Mutations in a minibinder against enoyl-CoA hydratase

The target was an enoyl-CoA hydratase from Hypocrea atroviridis, possibly a single domain of the full protein. Its site comprised a strand around Val8 to Val12, the flanking loops, and helical surfaces around Phe23 and from His98 to Leu113.

Target sequence: MSNLPQPVIATVSSPARGIANEFLAACDMRFTSMNARISNFEVTLGLHPGAGGVAWMPLHIGRARALEFMLTGNDLDPETAEKYDYVNKVFNTPDEMHDYVDRLAERIALFPLAGISSIKRSVTDTIQPKLEQIALEGAE

Starting binder sequence: PRIVPRARLIGHTFIFPIEPDPDSDEEEPSEADLYRQFGAAFSALALLSKGKITEEQVVEIVNEAAQ

Backbone model:
């Protein structure tokens, strides 16, 4: 998903668990309503290789919070998910969330895909060089 | 009025909702339904990245799997 030119947004107004949360973690942006619940990755990671929840969560919320979330099996409520920067914004109702996200996508649509893709790639590449650099140092 | 928001494309931006199904008595989707729906989403986006399908086809595939 991060290698797509297109932005990918998830909107959540019900419990999101298992593969749904793996999908959320891989999206570019996440928005929730207050009635959402973000459940832990409940299955063995081997059943969904390449979904990347283990790789994405430390990048989203930091190593310490990612370990707490993954090792304890705790859920993230919407306000905690926003506080940890896992989600962009929490809304009181699903209708407010959908209206906001649709307007956000309409603003993005004012720009050509090439420009949107260039920004998305540049932001994503800021994260990727750190992982690549660590691998090179380990191979020394 | 939209009872269950569906996957949609606005401009070039994909929006994938996780919503309760109003046609179901269940408050949350079954694990099997989640695997079908989001397995289709992962697969459709992979095909798009390889140039195999269009943006509109991604939305169609995901929404069909959500039924």
């Amino acid at each position: 998903m991060s290698n797509l030119p297109q932005p990918v947004i998830a909107t959540v107004s019900s419990p999101a668990r298992g593969i749904a949360n793996e999908f959320l973690a891989a999206c570019d942006m996440r928005f929730t309503s207050m009635n959402a619940r973000i459940s832990n990755f409940e299955v063995t990671l081997g059943l969904h290789p390449g979904a990347g929840g283990v790789a994405w969560m430390p990048l989203h919320i930091g190593r310490a919070r990612a370990l707490e979330f993954m090792l304890t099996g705790n859920d993230l409520d919407p306000e905690t998910a926003e506080k940890y920067d896992y989600v962009n914004k929490v809304f009181n109702t699903p209708d407010e969330m959908h209206d906001y996200v649709d307007r956000l996508a309409e603003r993005i649509a004012l720009f050509p895909l090439a420009g949107i893709s260039s920004i998305k790639r540049s932001v994503t590449d800021t994260i990727q060089p750190k992982l690549e650099q660590i691998a090179l140092e380990g191979a020394e | 009025p939209r009872i269950v928001p569906r996957a949609r494309l606005i401009g070039h931006t994909f929006i994938f909702p996780i919503e309760p199904d109003p046609d179901s008595d269940e408050e949350e989707p079954s694990e099997a339904d989640l695997y079908r729906q989001f397995g289709a989403a992962f697969s459709a986006l992979a095909l798009l990245s390889k140039g195999k399908i269009t943006e509109e086809q991604v939305v169609e595939i995901v929404n069909e799997a959500a039924q």

The 67-residue binder paired its second strand with the target strand and laid its first helix against target Leu4, Ile19 and Phe23. Each round mutated the best design so far and was compared with it. All structures and outcomes were predictions from modeled complexes, not measurements.

1. With P5E, R8H, E28G and F42K, predicted binding was reduced. The binder lost its salt bridges from Arg8 to target Asp102 and from Glu28 to target Arg17. Binder Phe42 had packed against target Ile19, Glu22, Phe23, His48 and Ala51, whereas lysine reached only Met1. The pose shifted, and no single mutation could be blamed.

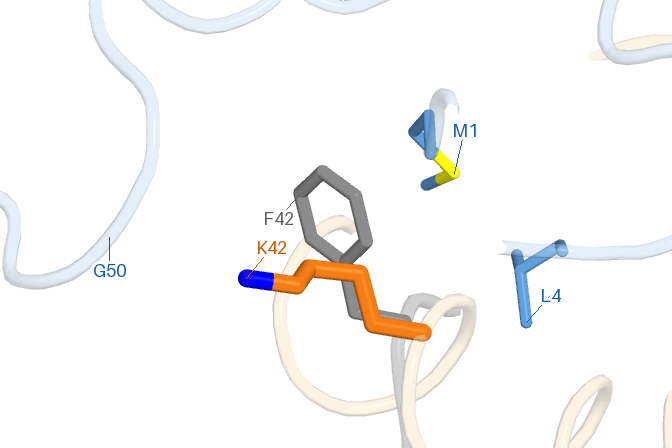
F42K near target Met1, Leu4 and Gly50, with the old binder laid onto the new pose (old side chain gray, new orange, target residues blue). The close-ups each come from a single predicted structure, whose polar contacts are dashed; the description keeps to bonds found in a majority of the models.

2. P17Y, I18T, E28Y and F42I left predicted binding essentially unchanged. On the binder's pairing strand, Thr18 gave up isoleucine's packing against target Val12, Ala16 and Leu24 but kept the backbone hydrogen bond to Thr11. Binder Ile42 still covered target Ile19 and Phe23, and binder Tyr28 packed against target Pro15 and Arg17. Gains and losses may have balanced, and the starting design was retained.

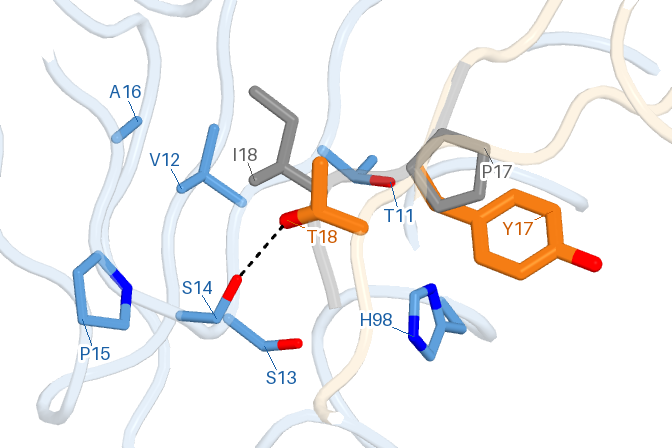
I18T and P17Y beside target Thr11 to Ala16 and His98.

3. The combination of F14V, I15N, Y35W and F38Y was far inferior by the score, and no reliable complex was modeled. On the binder's pairing strand, Phe14 had lain against target Gln6 and Val8, and Ile15 against Val101. The two helix positions had covered target Ile19. Loss of nonpolar surface from the strand was a plausible but untested cause.

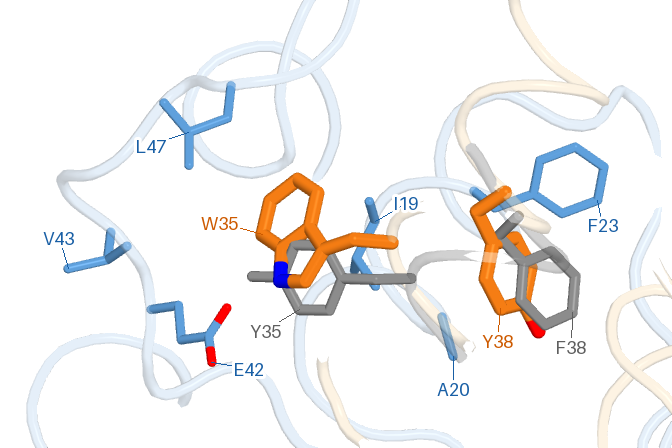
F38Y and Y35W with target Ile19, Ala20, Phe23 and Glu42.

4. Predicted binding was also greatly reduced by G11Y, F16M, E19N and G39F, which gave no dependable pose. Binder Phe16 had packed against target Val8 and Phe23, and binder Glu19 had hydrogen-bonded to target Ser13 and His98. Both glycines had only grazed the target, but large rings in their places may have crowded the fold or interface.

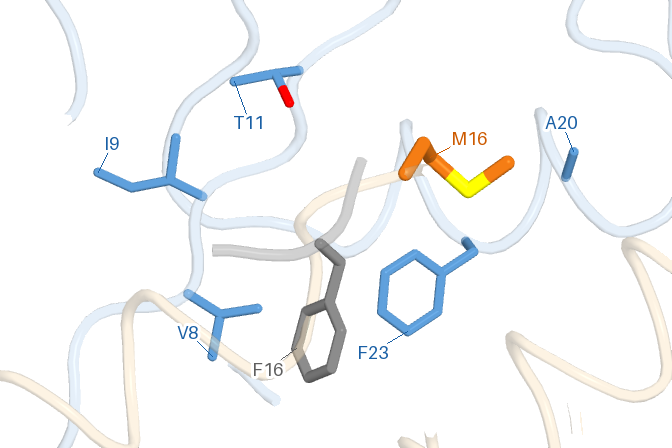
F16M near target Val8, Ile9 and Phe23, with the variant laid onto the earlier design's pose.

5. F16L alone made no appreciable difference to predicted binding and was not kept. Leucine preserved the packing against target Val8 and Phe23 and the backbone hydrogen bonds with target Ile9 and Thr11. An aromatic ring therefore seemed unnecessary at this strand position when a bulky aliphatic side chain took its place.

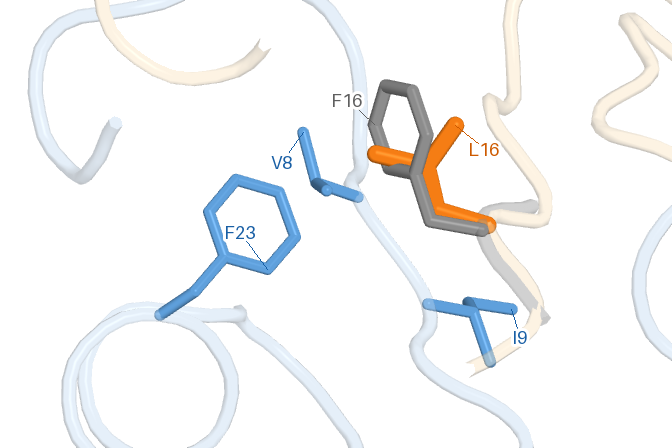
F16L with target Val8, Ile9 and Phe23.

6. G11A, F14D, E31G and L45A greatly reduced predicted binding, leaving the binder's placement unresolved. Aspartate introduced a charge where binder Phe14 had covered target Val8, and alanine shortened the helix side chain that had reached target Met1, Leu4 and Phe23. Either could have weakened nonpolar packing, although the loop glycine and helix glutamate changed too.

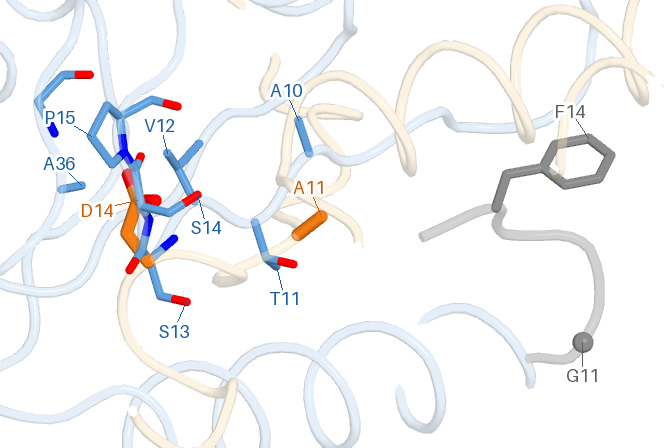
F14D and G11A, with the variant laid onto the earlier design's pose and target Ala10 to Pro15 drawn.

7. For F42Y, predicted binding was about the same, and phenylalanine was retained. Tyrosine still packed against target Ile19 and Phe23 and added hydrogen bonds to the backbone of target Glu22 and Phe23, but no longer packed against His48 and Ala51. The polar gain apparently did no more than offset the lost packing.

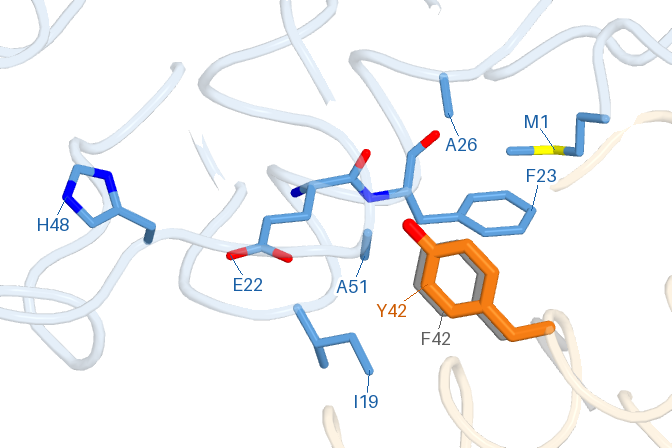
F42Y among target Ile19, Glu22, Phe23, His48 and Ala51.

8. A variant carrying I10V, F16E, F38Y and F42Y was far inferior by the score and had no credible docked arrangement. Binder Ile10 had rested on target Asp102, Ala105 and Glu106, and binder Phe38 on target Ile19, Ala20 and Phe23. F42Y had been tolerated alone. A carboxylate facing target Val8 and Phe23 made F16E a likely contributor, though it was not isolated.

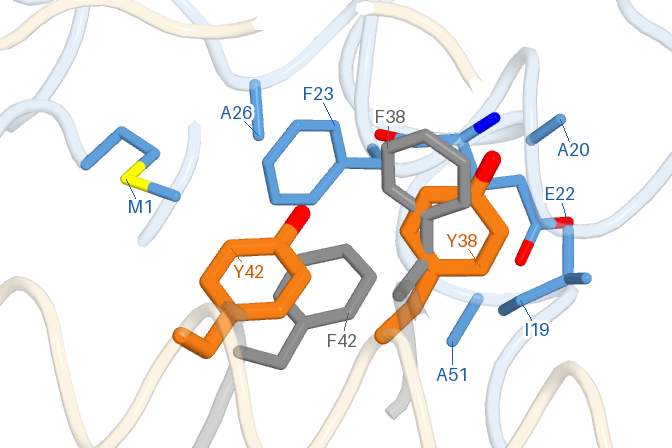
F42Y and F38Y near target Ile19, Ala20, Glu22 and Phe23.

9. Y35R left predicted binding largely unchanged and was not adopted. Arginine on the binder's first helix maintained the packing against target Ile19 and formed a salt bridge with target Glu42, while binder Glu19 lost its hydrogen bond to target Ser13. The charge pair brought no net benefit, perhaps because such pairs compete with water.

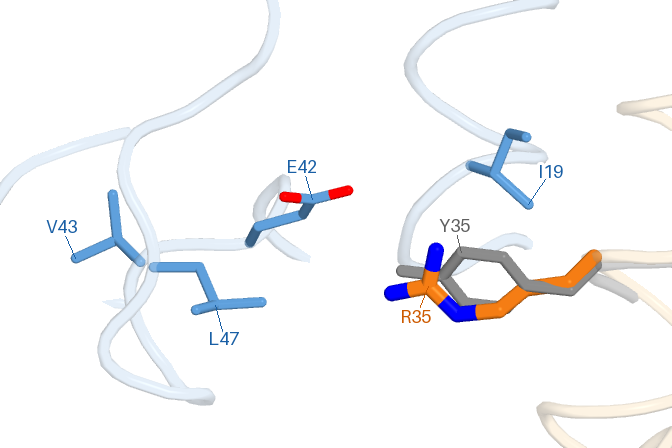
Y35R with target Ile19, Glu42, Val43 and Leu47.

10. P17R, E19Y, L45Q and E55D together had little effect on predicted binding and were set aside. Binder Arg17 packed against target His98, and binder Tyr19 traded glutamate's hydrogen bonds for contact along target Ser14 to Arg17. Meanwhile binder Gln45 lost contact with target Phe23, and the shorter Asp55 lost the hydrogen bond to target Gln6. These changes may have canceled out.

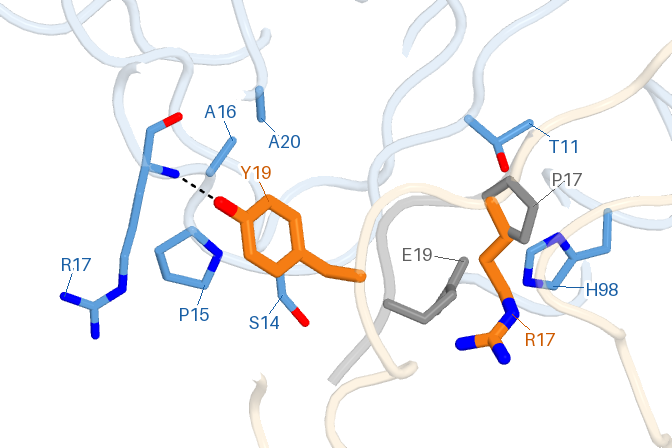
E19Y and P17R near target Thr11, Ser14 to Arg17 and His98.

11. P17T improved predicted binding and gave a new best design so far. Proline in the binder's pairing strand had only brushed target Thr11, whereas threonine hydrogen-bonded to it and packed against target His98. Threonine suits strands and offers a hydroxyl, which could explain the gain even though binder Glu19 lost its hydrogen bonds to target Ser13 and His98.

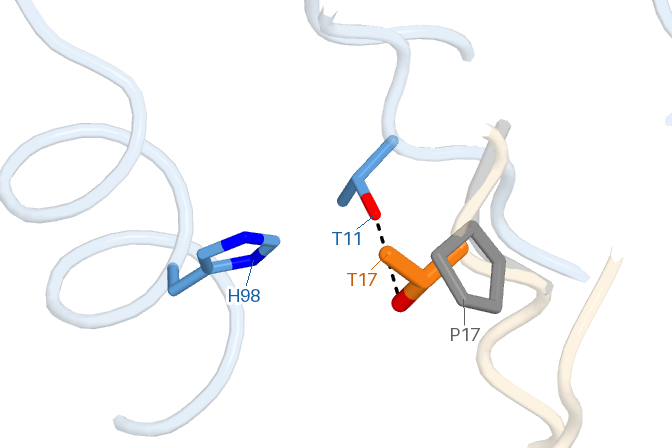
P17T with target Thr11 and His98.

12. Against the Thr17 design, I15Q, F38Y, G39P and E55P reduced predicted binding. Binder Gln15 and Tyr38 kept their predecessors' target partners but placed polar groups near nonpolar surfaces, including target Val101 and Phe23. Binder Pro55 lost the hydrogen bond to target Gln6. Both prolines fell in helices, where they may have strained the backbone.

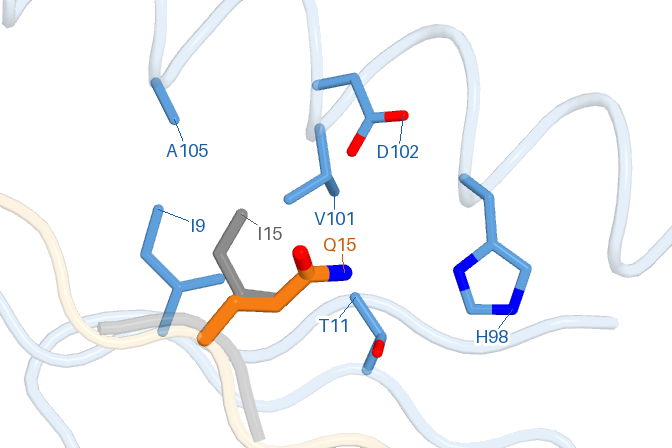
I15Q near target Ile9, Thr11, His98 and Val101.

13. With S49E alone, predicted binding was effectively unchanged, so the mutation was not kept. Serine on the binder's first helix had packed against target Leu4, and glutamate lay against Asn3 instead, without a hydrogen bond. Exchanging one peripheral contact for another appeared to matter little.

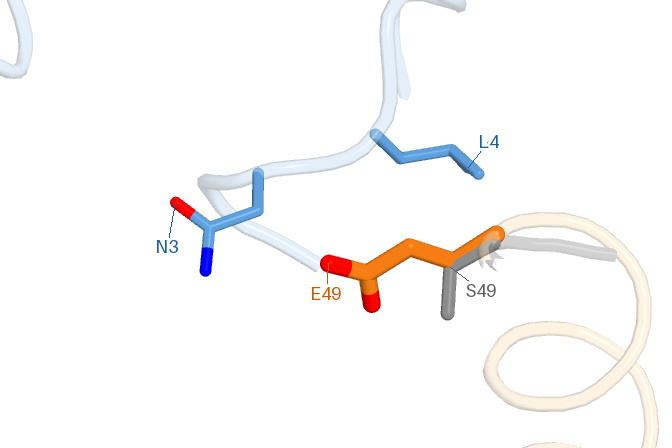
S49E with target Asn3 and Leu4.

14. R8V, T17P, P20Y and F42R were neither superior nor inferior by the score, and none was carried forward. The binder lost its salt bridge to target Asp102 and the hydrogen bond from Thr17 to target Thr11, and binder Arg42 packed only against target Phe23. Binder Tyr20 added contact with target Pro15. The contacts did not readily explain why so many losses were tolerated.

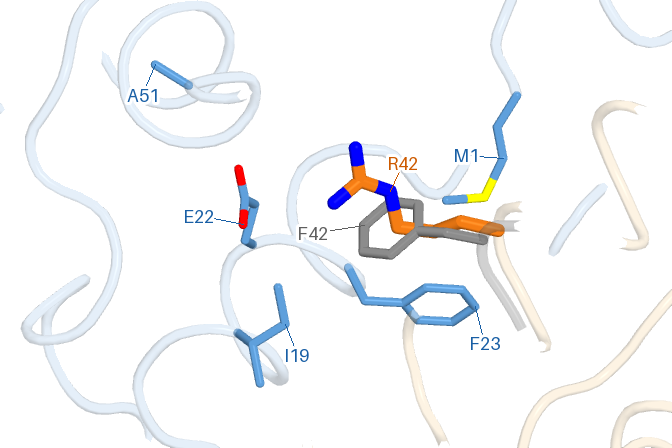
F42R near target Met1, Ile19, Glu22, Phe23 and Ala51.

15. Predicted binding was improved by P5V, H12G, S43A and S49E, and all four were kept. Binder Glu49 now hydrogen-bonded to target Asn3 while packing against Leu4, but this mutation had been neutral alone. Binder Val5 and Ala43 made no lasting target contact, and Gly12 gave up histidine's packing against target Leu113. Valine in a strand, glycine in a loop and alanine in a helix may have suited the binder's fold, but their contributions were not separated.

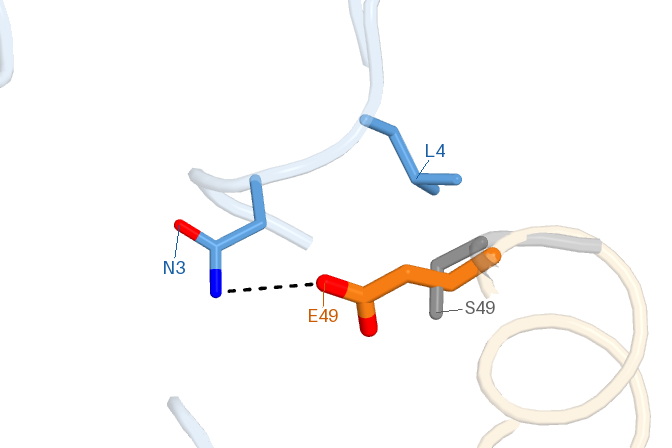
S49E beside target Asn3 and Leu4.

16. F14S, F16D, F42L and E49D were far inferior by the score to the design from round 15. Binder Ser14 and Asp16 made no persistent target contact, losing both the packing and the backbone pairing of the phenylalanines, and the pose shifted. Binder Leu42 reached only target Phe23, while binder Asp49 stayed near target Asn3 and Leu4. The loss of strand pairing was the likeliest explanation.

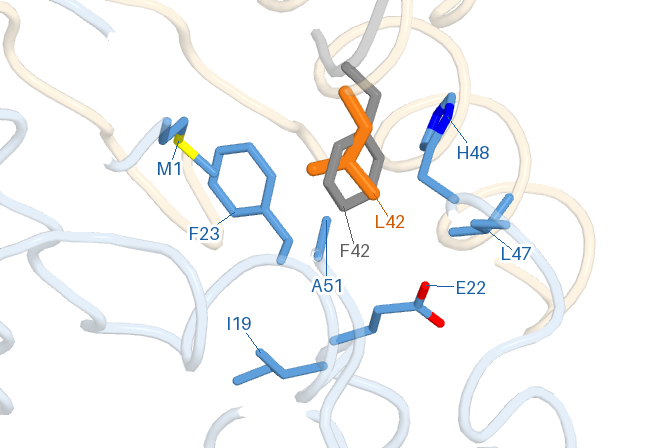
F42L near target Met1, Ile19, Glu22, Phe23 and Ala51.

17. L48I left predicted binding about unchanged and was not adopted. Leucine on the binder's first helix had packed against target Leu4, whereas isoleucine only skimmed Leu4 and Gln6. Close packing at this position therefore seemed to contribute little.

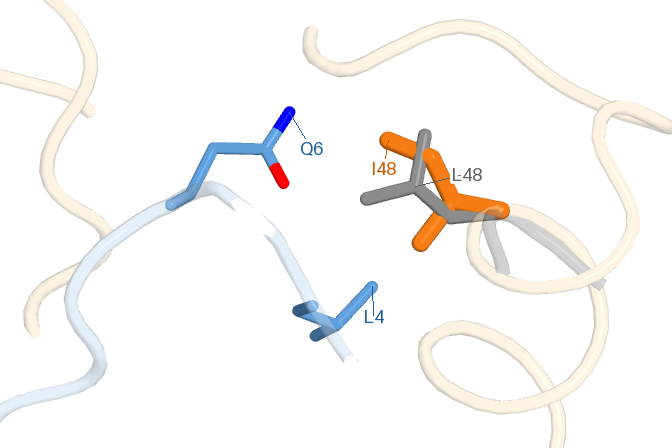
L48I with target Leu4 and Gln6.

The best design overall came from round 15 and carried P5V, H12G, P17T, S43A and S49E. Its predicted binding was greatly improved over the start, and its interface was modeled with confidence.

Final binder sequence: PRIVVRARLIGGTFIFTIEPDPDSDEEEPSEADLYRQFGAAFAALALLEKGKITEEQVVEIVNEAAQ

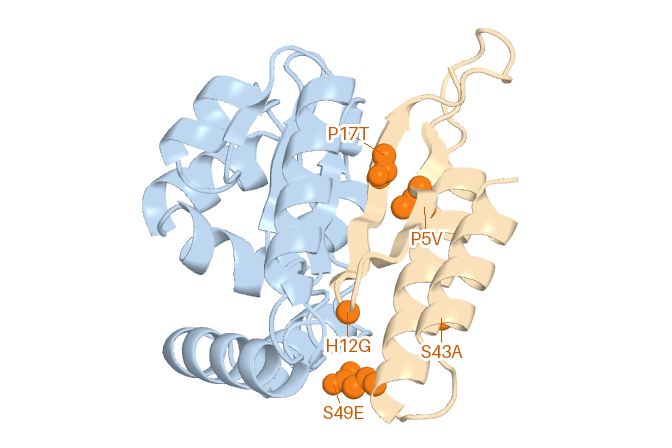
The final complex, with the target pale blue, the binder pale orange and side chains that differ from the start shown as orange spheres.

The predictions favored a binder strand paired with target Pro7 to Ser13 through binder positions 14, 16 and 18. The favored side chains were phenylalanine at 14 against target Val8, isoleucine at 15 against Val101, phenylalanine or leucine at 16 against Val8 and Phe23, and threonine at 17 beside Thr11 and His98. Binder Ile10 and Arg8 met the target helix around Asp102, although the salt bridge appeared dispensable. On the binder's first helix, Phe38, Phe42 and Leu45 covered the nonpolar patch around target Phe23, with some latitude at 42 and 45 as well as at 35, 48 and 49.

The predictions argued against small or acidic residues at binder positions 14 and 16 and, less clearly, against polar residues at 15, tyrosine at 38, bulky replacements for the glycines at 11 and 39, and prolines within helices. All of these were tested only in combination. An added hydrogen bond or salt bridge did not reliably improve predicted binding.